How does a small, single-domain antibody hold a surface that is mostly greasy but studded with polar groups? The site here joins a helix bearing leucines, a tyrosine, a glutamine and an asparagine to a strand of hydrophobic residues whose backbone can still form hydrogen bonds. A binder must cover the oily parts without stranding the polar ones. The target is a histidine kinase from an unclassified Sulfolobus, and the chain shown may be only one of its domains. The binder is a nanobody.

No measured affinities support anything said here about binding: structures and outcomes alike are computed predictions.

Target: MNVGDLINKEPISASNRASIREVAQIMKKENISSVIITSDAKPIGIVTERDIVRAVADGLSYDSPIETIMTKGLIMVTPDKDVTEALLIMYQNNIRHLVVINEKGNLLGVVSIRDVARALNLMAIDLSFW
Starting nanobody: QVQLVETGGGLVQAGGSLRLSCAASGSTVSNLIVGWFRQAPGKEREFVATIKWSGDRAYYADSVKGRFTISRDNGKNMVYLQMHSLKPEDTAIYYCAAVRLSSRELVIPDVYWGQGTQVTVSS

Co-folded model of the target and the binder:
């Protein structure tokens, strides 16, 4: 079973030129806790609710570009990555979401650790390990 | 080139114990050995256990929890799977795996697999 088999909806993303306010509004509207940041359809970062909270705590303007608070250095895989390999990658890098790209580097989707665990029949996954 | 070698497989009676070992040949890759998987004939590969490369935390499949223990010895560049209370259902080829760590920059991680070692549990 490959990671591509687990992608079942278009990922929610925002431009790197979006503001912190705009990304928070996307999170509220879509009821999601993370947003992939793109430039020319390519994933360049991720922003979580924790990043928004940190920005508020640091006193940043809500109109600041999201690029200033996003996490760079995305770990990405192609859709043909084996689900067992995805589990190891996510565990060792302390990540709960894995970005999926095509051969040209364009965003295809995002797979969660819960999606991977379900595919591997890991019923009692404890997110405190990730 | 990285080569992972599993040893310690064999035939054992139900209720018995085995200890699997995984070693890497090549300079520094053995500190990246982080997991064990198994595959029974006609079935997909199944997760067994993983350990942080730091050695401070391990995670187990529900089917083996309490019976199997993963550990590492960085002085010997080894990762082990200690198996107790073996059942016929544990019969499989056991594979160790290594993950090359990423810098959290834009990277696609590599995963390396061993050739496998057979474990057969007779009833």
């Amino acid at each position: 079973m490959n990671v591509g088999d687990l992608i079942n909806k278009e990922p929610i993303s925002a431009s790197n030129r979006a503001s912190i306010r705009e990304v928070a509004q996307i999170m509220k509207k879509e009821n999601i806790s993370s947003v992939i940041i793109t430039s020319d359809a390519k994933p360049i970062g991720i922003v979580t609710e924790r990043d928004i909270v940190r920005a508020v705590a640091d006193g940043l303007s809500y109109d600041s570009p999201i690029e200033t608070i996003m996490t760079k250095g995305l770990i990405m895989v192609t859709p043909d990555k084996d689900v067992t390999e995805a589990l190891l990658i996510m565990y060792q890098n302390n990540i709960r979401h894995l970005v999926v790209i095509n051969e040209k580097g364009n965003l295809l989707g995002v797979v969660s650790i819960r999606d991977v665990a379900r595919a591997l029949n890991l019923m009692a996954i404890d997110l405190s390990f990730w | 080139q990285v080569q992972l070698v599993e040893t310690g497989g064999g035939l054992v009676q139900a209720g018995g114990s085995l200890r699997l070992s995984c070693a890497a040949s090549g300079s520094t890759v053995s500190n990246l050995i982080v997991g064990w998987f198994r595959q029974a004939p006609g079935k997909e590969r199944e997760f067994v256990a993983t350990i942080k490369w730091s050695g401070d935390r391990a995670y187990y499949a529900d089917s083996v929890k309490g019976r199997f223990t993963i550990s590492r010895d960085n002085g010997k560049n080894m990762v082990y799977l200690q198996m107790h209370s073996l059942k016929p259902e544990d019969t499989a080829i056991y594979y160790c795996a290594a993950v090359r760590l990423s810098s959290r920059e834009l990277v696609i991680p590599d995963v390396y697999w061993g050739q496998g070692t057979q474990v057969t549990v007779s009833s």

Numbering runs sequentially along each chain, so it differs from the usual antibody schemes. In the starting model, the binder's CDR2 lies along the target helix: T50 rests on Y91 and hydrogen-bonds to Q92, K52 bonds to N94 and to the backbone of Y91, and Y59 covers Y91, I125, F129 and W130. CDR3 runs beside the strand, with L106 against M76, V107 pairing backbone to backbone with M76, and P109 against I75 and I89. From CDR1, V34 touches L88 and Q92.

Each variant is compared with the parent, the best design so far. A variant predicted to bind better becomes the next parent; otherwise the parent stands.

Flagging A58->F with P109->L: probably looser than the parent. A58, in CDR2, only grazes the target's Y91 and F129, while P109 in CDR3 fills space against I75 and I89. The model finds no reliable placement for the variant, so its new contacts cannot be read. One possibility is that the larger side chains do not fit the space the old ones occupied.

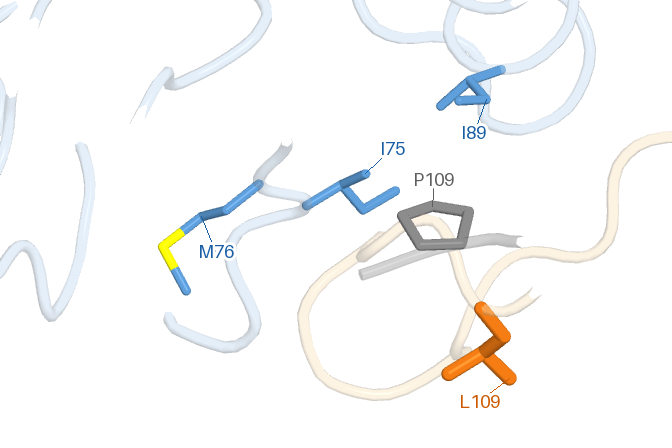
P109->L, with the old side chain in gray, the new one in orange and target residues I75, M76 and I89 in blue. Here and below, any dashes link polar atoms that lie close in one sampled model; some don't hold up in repeat predictions, and the text doesn't count them.

Binding by the T50->I, Y59->W, V111->L variant is predicted to trail that of the parent. T50 and Y59 both sit in CDR2 against Y91, and T50 also bonds to Q92; V111, in CDR3, rests on E85 and I89. The variant's pose is again uncertain. Isoleucine cannot replace the threonine side chain's hydrogen bond, which may contribute, but the three edits are not separated.

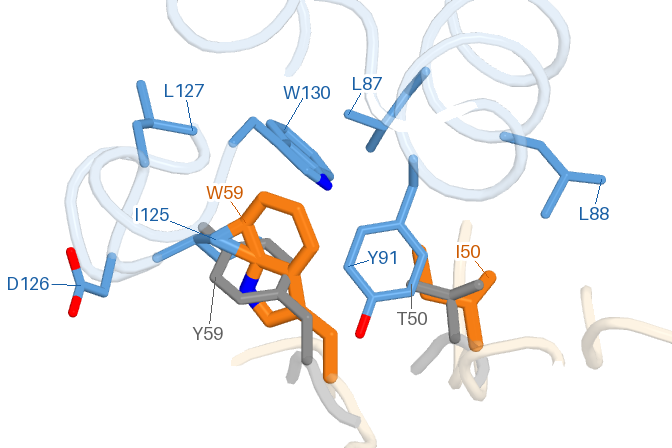
Y59->W and T50->I, shown with target residues L87, L88, Y91, I125, D126, L127 and W130.

Swapped into the parent, I51->L, R57->S and R104->K are predicted to impair binding to the target. In CDR2, I51 bonds to Q92 through its backbone and R57 lies against F129; R104, in CDR3, has no steady contact. No trustworthy pose shows what replaces these. Serine is much shorter than arginine and probably covers less of F129.

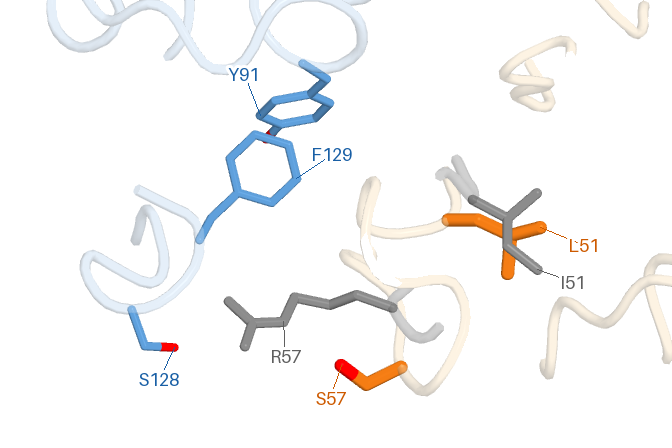
R57->S and I51->L, shown with target residues Y91, S128 and F129.

Note on K52->N with E105->D: predicted binding goes down. K52, in CDR2, rests on Y91 while its side chain bonds to N94 and to the Y91 backbone. E105, in CDR3, makes only slight contact with G73 and L74. The variant's placement is unclear, but asparagine is shorter than lysine and may not span the same partners.

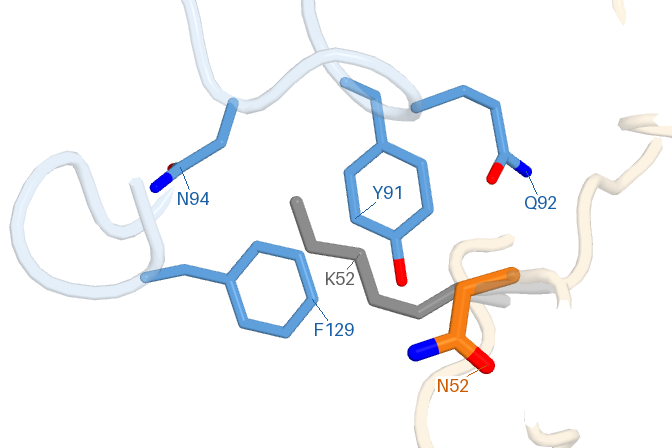
K52->N, shown with target residues Y91, Q92, N94 and F129.

Flagging I33->G, V34->I and L106->R: probably much tighter than the parent. In CDR1, I33 has no steady contact and G33 now lightly touches L88 and Q92, where I34 also sits more loosely than V34 did. In CDR3, R106 still lies along M76, and the unedited V99 gains contact with Q92. Arginine may suit this spot because its long chain can cover a hydrophobic residue while its charged end stays in water. The gain belongs to the set, and all three edits enter the new parent.

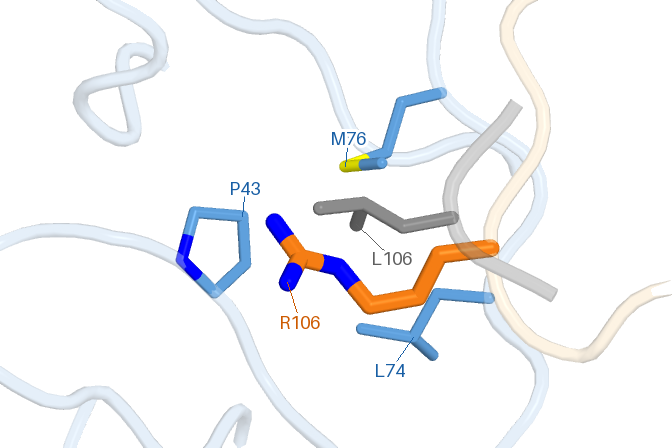
L106->R, shown with target residues P43, L74 and M76.

Binding by the G33->R, I34->H variant is predicted to trail that of the parent by a wide margin. Both CDR1 residues lightly touch L88 and Q92 in the parent, and the variant has no dependable pose. The edits put two bulky, polar side chains beside a leucine, a plausible source of trouble.

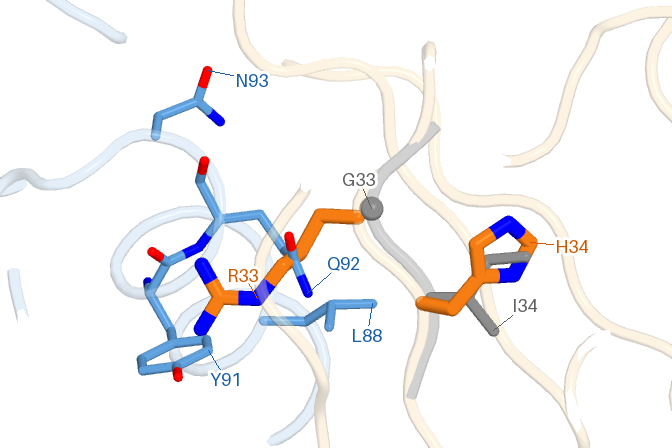
G33->R and I34->H, shown with target residues L88, Y91, Q92 and N93.

Swapped into the parent, G33->P, T50->Y and I108->L are predicted to impair binding severely. G33 grazes L88 and Q92, T50 holds Y91 and Q92, and I108, in CDR3, rests on I101. The new contacts cannot be assigned. Tyrosine is far larger than threonine and may crowd the helix, though proline at 33 is an equally good suspect.

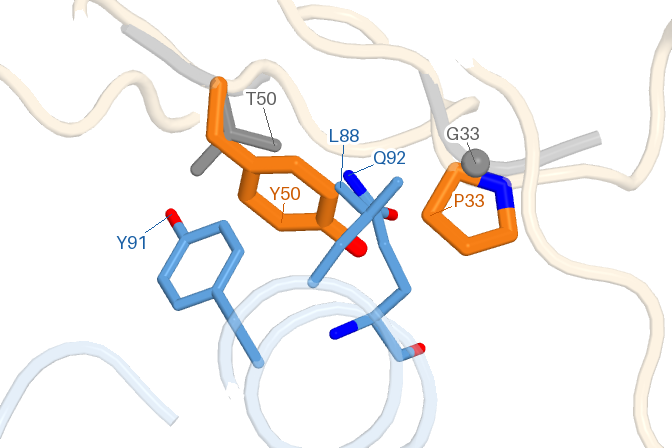
T50->Y and G33->P, shown with target residues L88, Y91 and Q92.

Note on G33->L with R106->L: predicted binding goes down sharply. G33 makes its light CDR1 contact with L88 and Q92, and R106 lies along M76 from CDR3. The variant's pose is unreliable. Leucine at 106 restores the starting residue and removes a charge, while leucine at 33 adds bulk; the pair leaves their shares unresolved.

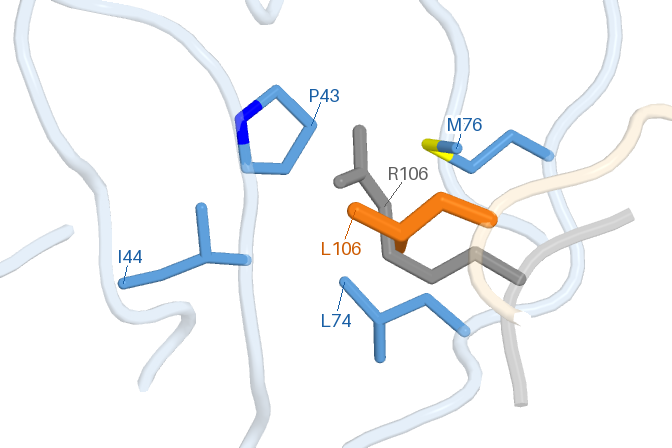
R106->L, shown with target residues P43, I44, L74 and M76.

Flagging I34->V with R100->E: probably tighter than the parent. V34 touches L88 and Q92 as lightly as I34 did, and residue 100, in CDR3, has no steady target contact before or after. The backbone of W53, in CDR2, gains a hydrogen bond to Q92. That is a small change, and the contacts do not really explain the improvement. Both edits are carried forward.

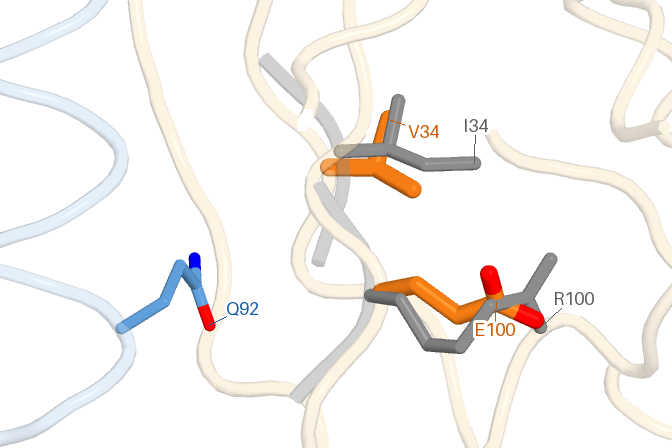
I34->V and R100->E, shown with target residue Q92.

Binding by the G33->Q, I108->V variant is predicted to fall far behind that of the parent. Q33 makes more local contact than glycine did, resting on Y91 and Q92 with a backbone bond to Q92. V108 leaves I101 for V77 and pairs with the M76 backbone. Framework residue R45 gains a salt bridge with D82 and a bond to T84, and E44 bonds to the M1 backbone. Yet T50, I51 and W53 all lose their bonds to Q92. The larger residue at 33 may displace CDR2 from the helix, a cost the new contacts do not seem to repay.

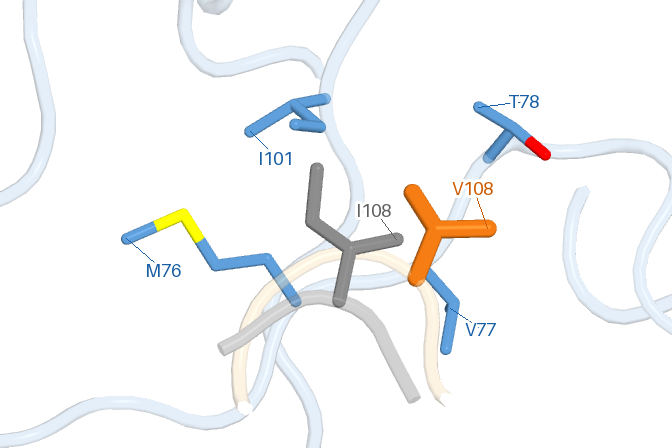
I108->V, shown with target residues M76, V77, T78 and I101.

Swapped into the parent, G35->H and A98->S are predicted to impair binding severely. G35, in CDR1, and A98, in CDR3, each only brush L88. The variant has no dependable pose, but histidine brings both bulk and polarity to a tight spot near a leucine, which may be the larger disturbance.

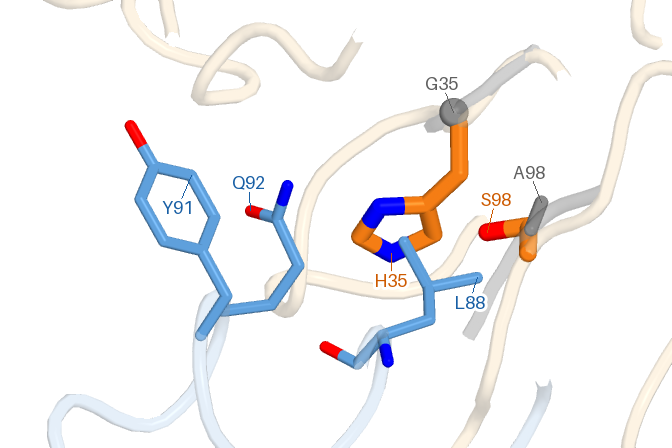
G35->H and A98->S, shown with target residues L88, Y91 and Q92.

Note on K52->V, Y59->D and L101->I: predicted binding goes down. V52 only grazes Y91 and Q92, and the lysine's bonds to N94 and the Y91 backbone are gone. D59 keeps Y91 and F129 but loses W130. I101, in CDR3, still rests on Q92, and R45 gains a salt bridge with D82. Valine's side chain cannot hydrogen-bond, so the lost lysine bonds offer a likely partial reason.

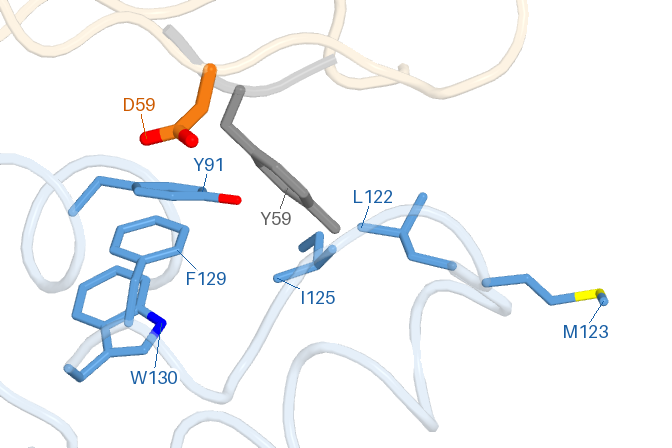
Y59->D, shown with target residues Y91, L122, M123, I125, F129 and W130.

Flagging A97->P, E105->K and P109->A: probably indistinguishable from the parent. All three lie in CDR3. P97 presses on L88 more firmly than alanine did, and K105 still makes only slight contact, now with G73 and L74. A109 gives up I75 but keeps I89 and pairs with the M76 backbone. Elsewhere, V34 gains a backbone bond to Q92 as W53 loses its own, R45 bridges to D82, and V99 shifts from Q92 to I89. Gains and losses may roughly cancel. The parent stands.

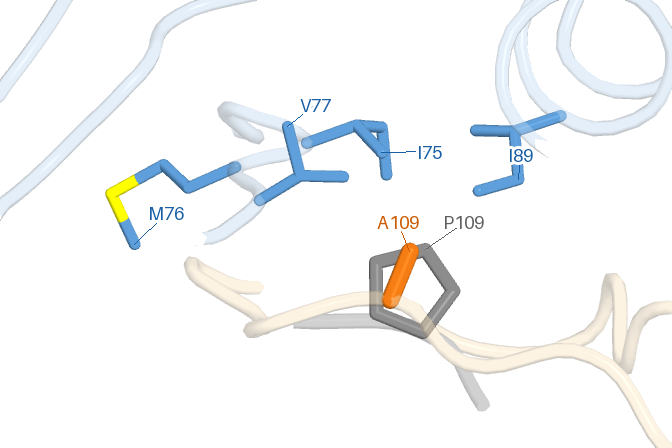
P109->A, shown with target residues I75, M76, V77 and I89.

Binding by the G33->N, R57->Y, L101->I variant is predicted to trail that of the parent by a wide margin. In the parent, R57 rests on F129 and its side chain bonds to the backbone of S128 and F129; G33 grazes L88 and Q92, and L101 rests on Q92. The variant's contacts cannot be read. Tyrosine could still stack on an aromatic ring but lacks arginine's charge and reach, and asparagine adds polar bulk at 33.

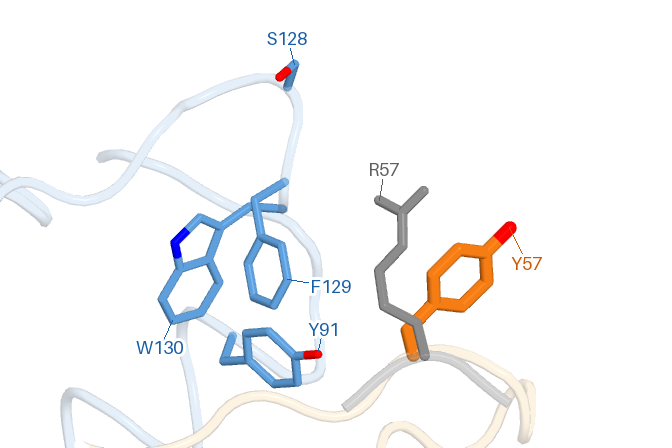
R57->Y, shown with target residues Y91, S128, F129 and W130.

Swapped into the parent, V34->I, W53->R and I108->L are predicted to boost binding to the target. I34 keeps the light contact with L88 and Q92. R53 only skims Q92, without the backbone bond W53 made. L108 moves from I101 to V77 and pairs with the M76 backbone, a pairing V107 gives up. R106, unedited, now bonds to the G73 backbone, pairs with M76 and rests on I75. The firmer hold of CDR3 on the strand may outweigh the lost bond at 53. All three edits join the parent, with no single one credited.

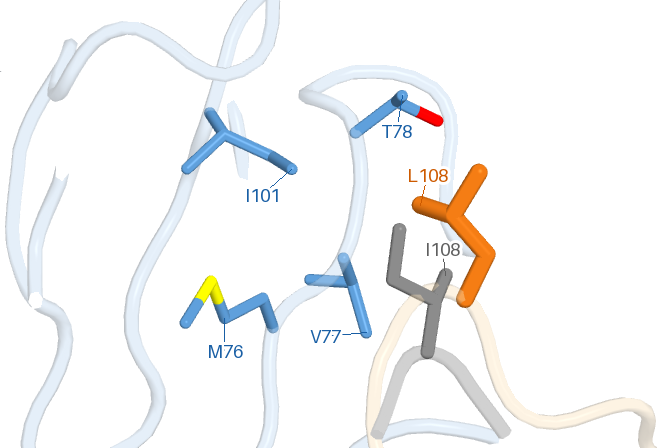
I108->L, shown with target residues M76, V77, T78 and I101.

Note on A98->W with R106->G: predicted binding goes down. W98, despite its size, touches L88 no more than alanine did. G106 pairs with the L74 backbone but loses the arginine's bond to G73 and its cover over G73 and I75. V107 recovers its pairing with M76, while L108 trades its own pairing for side-chain contact there. Glycine has no side chain to replace what arginine supplied, a probable part of the loss.

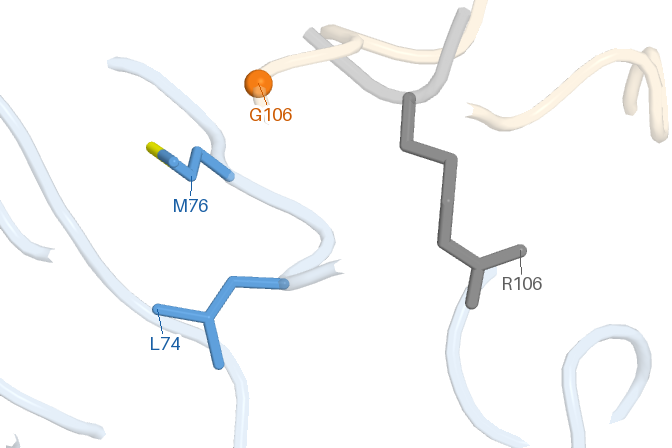
R106->G, shown with target residues L74 and M76.

Flagging K52->V, A97->G and L101->I: probably much looser than the parent. V52 again grazes Y91 and Q92 without the lysine's hydrogen bonds. G97 still brushes L88, and I101 moves from Q92 to N93. R106, though unedited, loses its bonds to G73 and M76 and its contact with I75. The lost lysine bonds probably matter, but the contacts do not show why the distant R106 lets go.

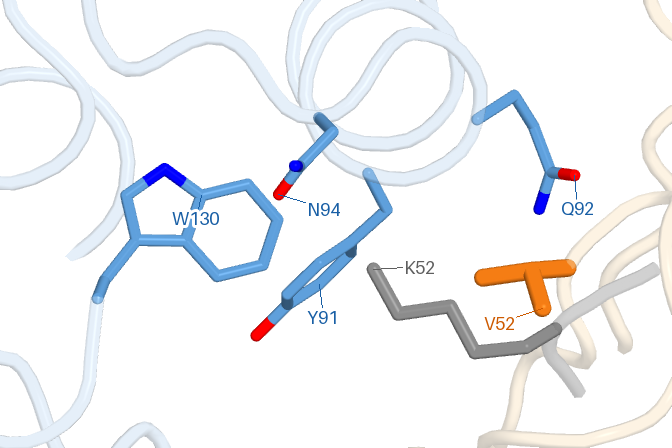
K52->V, shown with target residues Y91, Q92, N94 and W130.

The overall best is therefore the parent that came from V34->I, W53->R and I108->L. It is predicted to bind far better than the starting nanobody, from which it differs by I33->G, V34->I, W53->R, R100->E, L106->R and I108->L.

Final nanobody: QVQLVETGGGLVQAGGSLRLSCAASGSTVSNLGIGWFRQAPGKEREFVATIKRSGDRAYYADSVKGRFTISRDNGKNMVYLQMHSLKPEDTAIYYCAAVELSSRERVLPDVYWGQGTQVTVSS

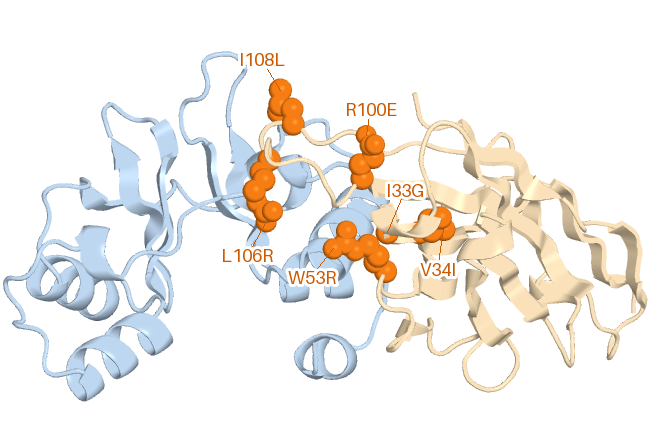
The whole final complex, with the target in pale blue, the binder in pale orange and the side chains that differ from the start as orange spheres.

What the predictions favor is a binder that grips both helix and strand. On the helix, position 52 wants a lysine, long enough to rest on Y91 and bond to N94; asparagine and valine both appear in weaker variants. Position 50 favors a small side chain that can hydrogen-bond to Q92, position 57 an arginine over F129, and position 59 a tyrosine against Y91. On the strand, position 106 favors arginine, with its bond to G73 and its cover over I75, and position 108 leucine, though leucine there also appears in one much weaker variant alongside other edits.

Position 33 favors glycine: arginine, proline, leucine, glutamine and asparagine all appear in much weaker variants, though never alone. Position 34 accepts valine or isoleucine, while histidine appears only in a much weaker variant. Position 109 seems to tolerate alanine as well as proline, but leucine there accompanies a loss. The things to avoid are bulk where CDR1 meets L88, short or purely greasy replacements for K52, and new local contacts bought by loosening CDR2 from Q92. Because most edits were tried in groups, these are leanings rather than rules.